# Editing a minibinder against a Rhizopus DUF2470 protein

The target was a DUF2470 domain-containing protein from Rhizopus, possibly a single domain of it. The site lay across helices and adjoining loops, mixing hydrophobic side chains with polar and charged ones. All structures and binding outcomes here were computed rather than measured.

Target sequence: MSDPILPHSPSISAYMSVHEATNLAYVRYFGQVDQATKATFKSLNARQFTLDYTLSDGTTGQVSIPFKTPLTDRQEVRPVLESMAKEAEDALGLVRKEMMFF

Starting binder, 69 residues: MNLKEMIKELLKAMEKSKDGPWLYQKDLEEIREAVKNGEYEEGATKEEMEEFLREADEIMKRKGWKYEQ

Structure prediction before any mutation:
Amino acid sequence: MSDPILPHSPSISAYMSVHEATNLAYVRYFGQVDQATKATFKSLNARQFTLDYTLSDGTTGQVSIPFKTPLTDRQEVRPVLESMAKEAEDALGLVRKEMMFF
Amino acid sequence: MNLKEMIKELLKAMEKSKDGPWLYQKDLEEIREAVKNGEYEEGATKEEMEEFLREADEIMKRKGWKYEQ
């Protein structure tokens, strides 16, 4: 098996799509698209995750954000995404939600 | 999106998911603990939060999922 995360991409992406503010933080901080106003989590594999974004003028784009180290197990996905969300939100000066990750 | 809207969307995603419960379990545990302790955000009642938990349990049953340790 060459990618242990890829088979779970549809389910993980659907879960992550709920977290709109977090997705925007990923795009703005890691993706360096400061002007993004919307972001949608589209897919991932062991090496990176991909989001669609929209700018305020309606222009759309896509960005892929690499994981620091390729993931080896589906159980790593949530802690890694949570850690990256914290980094992005802290850097952007955003307030984190209390009840749900992200 | 506010907390109630996020929980509703989470349940919709959970219903459609082929993976679970491992992906959703932490969120559901957090909601259950908050209801137990009376610690939930303004704009959601205890009754609303308990209804969300009942809906989540029904989804688990329909999918044949059990909470993981």
């Amino acid at each position: 098996m060459s990618d242990p995360i890829l088979p779970h991409s549809p389910s993980i992406s659907a879960y992550m799509s709920v977290h709109e503010a977090t997705n925007l933080a990923y795009v703005r901080y890691f993706g360096q698209v400061d002007q993004a106003t919307k972001a949608t989590f589209k897919s991932l594999n062991a090496r990176q995750f991909t989001l669609d974004y929209t700018l305020s003028d309606g222009t759309t784009g896509q960005v892929s954000i690499p994981f620091k180290t390729p993931l080896t197990d589906r159980q790593e996905v949530r802690p890694v995404l949570e850690s990256m969300a914290k980094e992005a939100e802290d850097a952007l000066g955003l307030v984190r939600k209390e009840m749900m990750f992200f | 999106m506010n907390l109630k809207e996020m929980i509703k969307e989470l349940l919709k995603a959970m219903e459609k998911s082929k993976d679970g419960p491992w992906l959703y379990q932490k969120d559901l545990e957090e909601i259950r603990e908050a209801v137990k302790n009376g610690e939930y955000e303004e704009g959601a009642t205890k009754e609303e939060m308990e209804e969300f938990l009942r809906e989540a349990d029904e989804i688990m049953k329909r999918k044949g999922w059990k909470y993981e340790q």

Each trial was compared with the baseline, the best design up to that point.

## Binder positions away from the target

Trial 1 changed alanine 44 to valine, and the predicted effect was neutral. Neither side chain at this loop position made steady contact with the target, so the added hydrophobic bulk had no partner there.

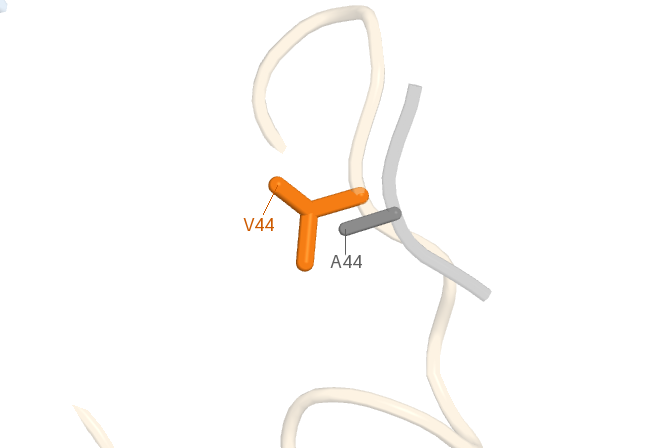
Alanine 44 to valine, with the old side chain in gray and the new in orange; target residues, blue in these close-ups, are too distant to appear. Here and below, any dashes link polar atoms that lie close in one sampled model; the text goes by what most predictions agree on, which may be fewer bonds.

In trial 2, valine 35 to isoleucine scored level with the baseline. This second-helix position stayed off the target. Elsewhere, binder Leu10 picked up packing against target Val18, without evident benefit.

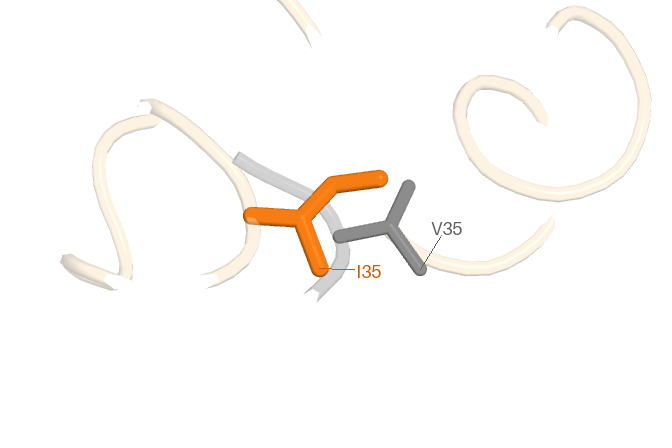
Valine 35 to isoleucine, with no target residue near enough to draw.

Trial 3, lysine 16 to alanine in the first helix, also left the score about the same. Neither residue engaged the target, and the lysine's charge appeared dispensable. Binder Met6 and Leu10 both gained contact with target Val18.

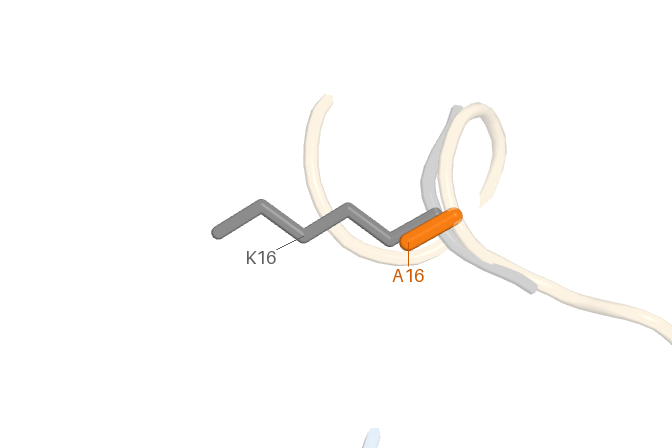
Lysine 16 to alanine, with no target residue in range.

## The second helix, facing target Tyr15 and Met100

Trial 4 changed aspartate 27 to tyrosine and scored far below the baseline. Binder Asp27 had hydrogen-bonded to target Tyr15, packed against Tyr15 and Met100, and formed a salt bridge with Arg78. With tyrosine, the complex could not be modelled confidently. A large neutral ring cannot replace that salt bridge and probably crowded a space suited to a short carboxylate.

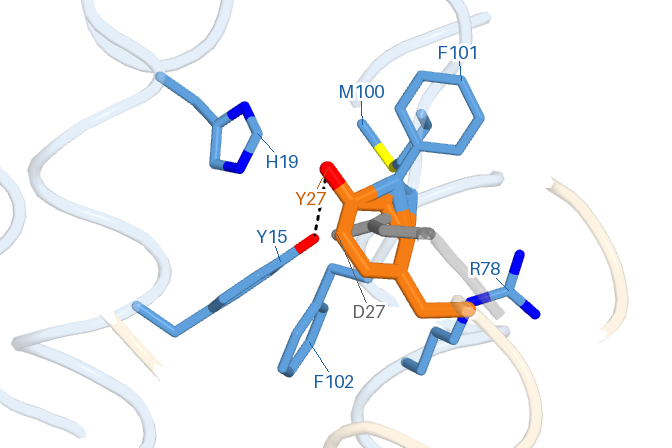
Aspartate 27 to tyrosine, with target Tyr15, His19, Arg78, Met100, Phe101 and Phe102.

The predicted effect of trial 5, glutamate 30 to aspartate, was negligible. The glutamate had only grazed target Met99, Met100 and Phe101, and the shorter aspartate made no steady contact. Binder Met6 gained packing on target Val18, while the salt bridge from binder Lys26 to target Glu82 disappeared, suggesting that this pair was not essential.

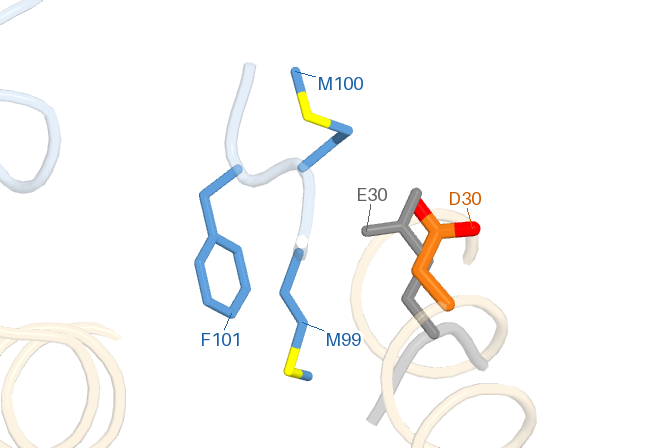
Glutamate 30 to aspartate, beside target Met99, Met100 and Phe101.

## Along target Ser11 and Ala14

Serine 17 to glutamine, in trial 6, scored on a par with the baseline. This loop residue traded a hydrogen bond to target Ser11 for packing against it. Binder Asp19 lost its hydrogen bonds to Ser11 and its packing on His8, while binder Met6 reached target Val18. The exact bonding pattern around Ser11 seemed to have some latitude.

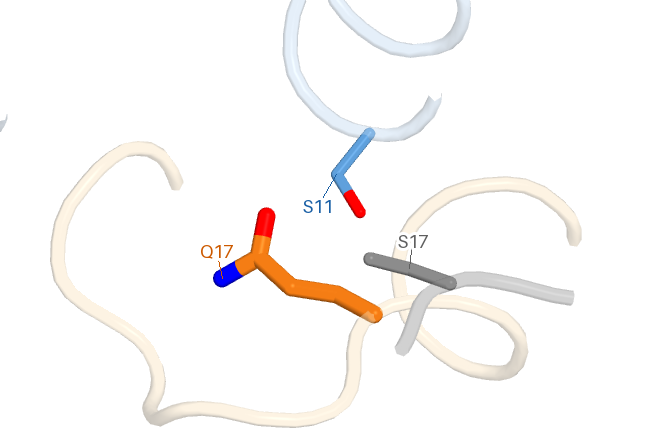
Serine 17 to glutamine, next to target Ser11.

Trial 7 changed alanine 13 to isoleucine, which was superior by the score and became the baseline. Both residues packed from the first helix onto target Ala14. Alanine's small side chain leaves room for a larger partner, and the branched isoleucine probably covered this hydrophobic spot more fully. The gain came despite losing the hydrogen bond from binder Ser17 to target Ser11.

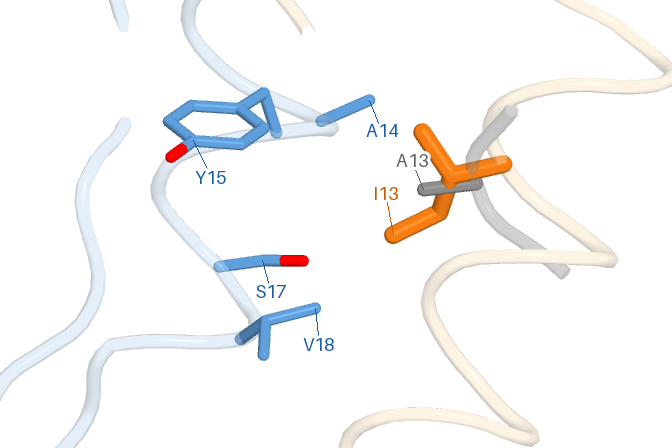
Alanine 13 to isoleucine, with target Ala14, Tyr15, Ser17 and Val18.

## The third helix and the region around the Asp19 loop

In trial 8, lysine 61 to glutamate made no appreciable difference to the score. Neither residue at this third-helix position contacted the target steadily, which probably explained why a charge reversal was tolerated.

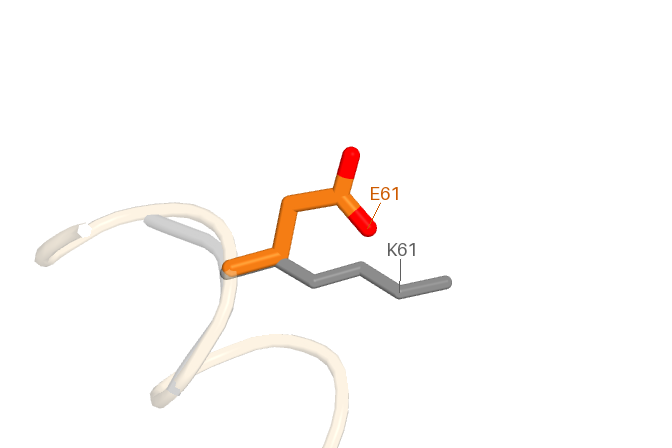
Lysine 61 to glutamate, too far from the target for any of its residues to be drawn.

Trial 9, glutamine 25 to methionine, had a negative predicted effect. Neither side chain at this second-helix position held a target contact, and binder Asp19 actually gained a salt bridge with target Arg74. The contacts did not explain the decline; the polar amide may have suited the binder's own structure better.

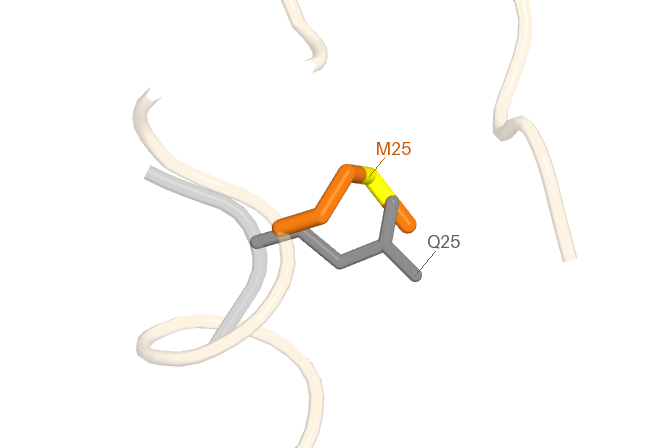
Glutamine 25 to methionine, with no target residue close enough to show.

Aspartate 19 to asparagine, in trial 10, was inferior by the score. The amide kept the hydrogen bonds and packing with target His8 and Ser11. Binder Trp22 gained packing on target Gln75, but binder Leu3 lost target Met99 and binder Leu23 lost target Ser11. Since the two side chains are nearly the same shape, the missing negative charge was a plausible cause, particularly with target Arg74 nearby.

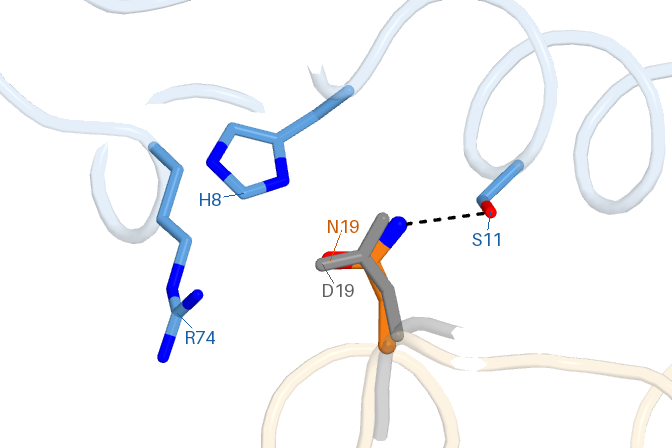
Aspartate 19 to asparagine, with target His8, Ser11 and Arg74.

## The rim near target Met99 and Met100

Trial 11 changed isoleucine 7 to tyrosine and scored about even with the baseline. The isoleucine, in the first helix, had packed on target Met100, whereas the tyrosine found no steady partner. Binder Leu3 also lost target Met99, and binder Met1 gained a backbone hydrogen bond to target Glu20. This edge of the interface appeared able to rearrange at little cost.

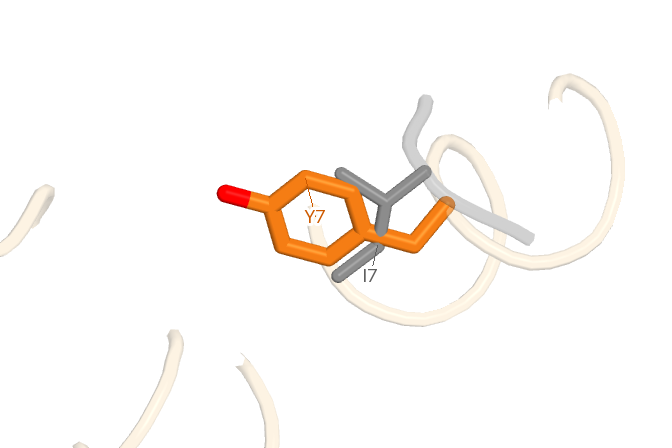
Isoleucine 7 to tyrosine, with the old binder laid onto the new pose and no target residue in range.

For trial 12, lysine 4 to arginine, the predicted effect was neutral. The edit kept a positive charge at a first-helix position that stayed clear of the target. A salt bridge appeared between binder Glu68 and target Arg74, with no evident reward.

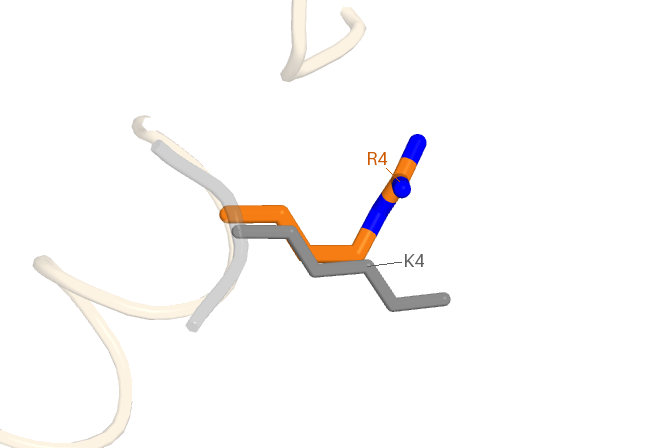
Lysine 4 to arginine, with no target residue near enough to draw.

Tyrosine 40 to glutamate left the score essentially unchanged in trial 13. The loop tyrosine had only brushed target Met99, so little was probably lost when glutamate made no steady contact. Binder Ile13 gained packing against target Tyr15.

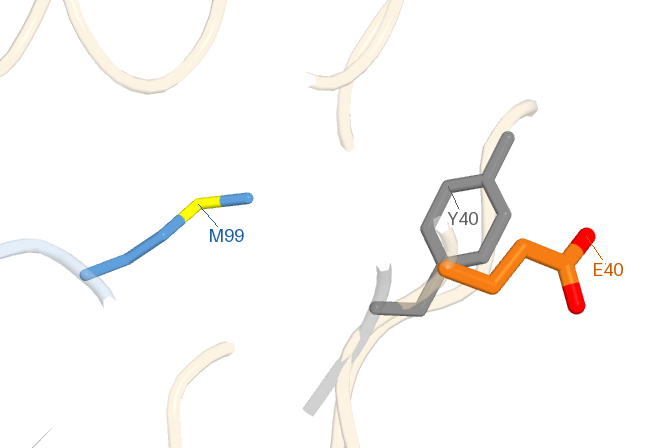
Tyrosine 40 to glutamate, near target Met99.

## Along the second helix

Trial 14, leucine 28 to isoleucine, scored above the baseline and was carried forward with Ile13. Neither isomer touched the target steadily. Binder Glu68 gained a salt bridge with target Arg74, and binder Ala34 lost packing on target Met99. The same bridge had brought no gain in trial 12, so the contacts gave no clear explanation. The altered branching may have adjusted the binder's internal packing.

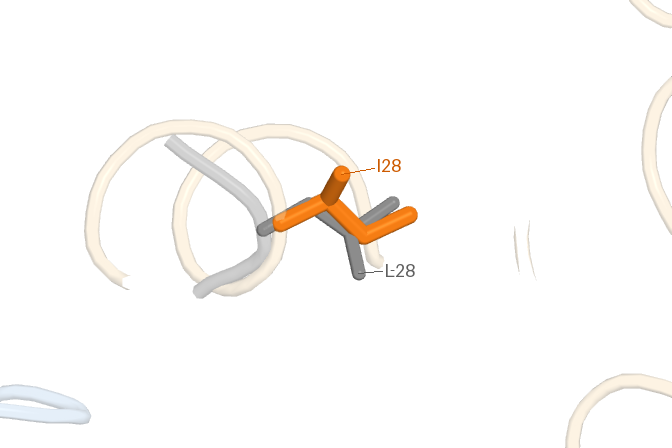
Leucine 28 to isoleucine, with no target residue close enough to show.

In trial 15, isoleucine 31 to tryptophan had a strongly negative predicted effect. The isoleucine made only glancing contact with target Met99 in this baseline, yet the tryptophan variant yielded no reliable binding arrangement. The bulky indole probably did not fit, either against the target or within the binder.

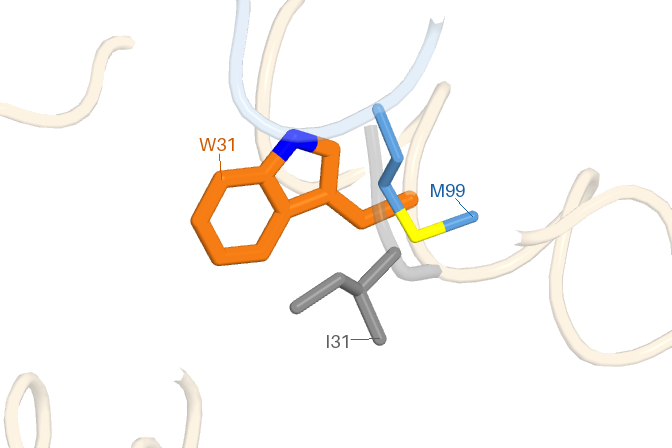
Isoleucine 31 to tryptophan, with the variant laid onto the earlier design's pose beside target Met99.

Trial 16 tried glutamine 25 to methionine on the newer baseline, and it again scored below. The position still had no steady target contact. Binder Ser17 regained its hydrogen bond to target Ser11, and binder Ala34 its packing on target Met99. Binder Asp19 replaced Glu68 as the salt-bridge partner of target Arg74. That switch left the decline unexplained, but the repeated result supported keeping glutamine.

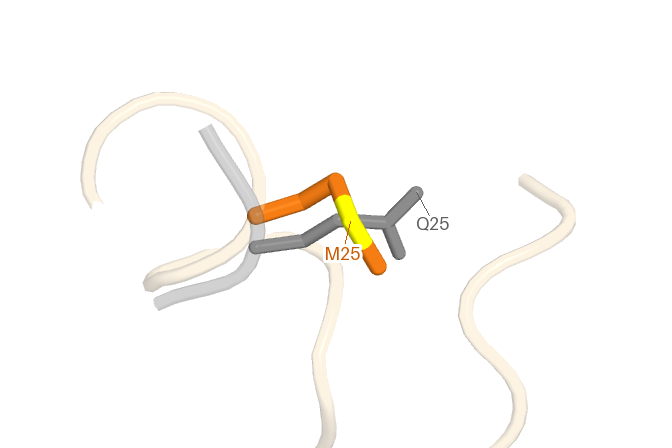
Glutamine 25 to methionine on the newer baseline, with no target residue in range.

## What the target favors

The best design carried two edits, alanine 13 to isoleucine and leucine 28 to isoleucine. It scored far above the starting binder, and its interface was predicted with confidence.

Final sequence: MNLKEMIKELLKIMEKSKDGPWLYQKDIEEIREAVKNGEYEEGATKEEMEEFLREADEIMKRKGWKYEQ

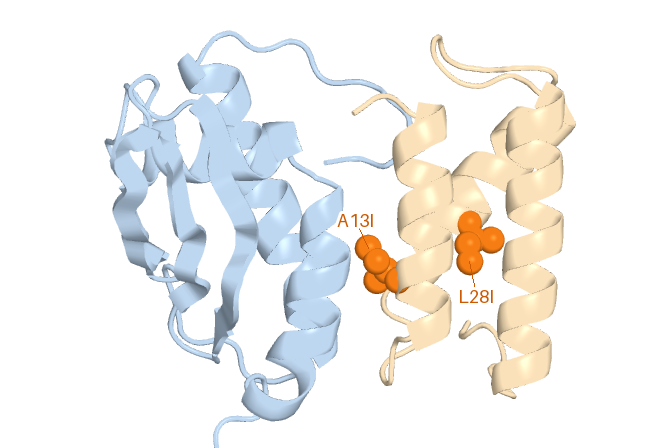
The final complex, with the target in pale blue, the binder in pale orange and the side chains that differ from the start as orange spheres.

The predictions favored short, acidic side chains at two binder positions: Asp27, linking target Tyr15 and Arg78, and Asp19, against target His8 and Ser11. They also favored a branched hydrophobe at position 13, over target Ala14.

Around these, binder Leu10, Leu23 and Tyr24 packed on target Tyr15, binder Trp22 and Leu23 on target Ile12, and binder Leu3 and Met6 on the methionine loop. These positions were never edited, so only their modelled contacts argued for keeping them hydrophobic or aromatic.

Away from direct contact, the predictions preferred isoleucine to leucine at binder position 28 and glutamine to methionine at 25. They disfavored large aromatic replacements at 27 and 31, and the neutral amide at 19. Edits at the rim were mostly tolerated, and an extra contact there was not, by itself, a sign of stronger predicted binding.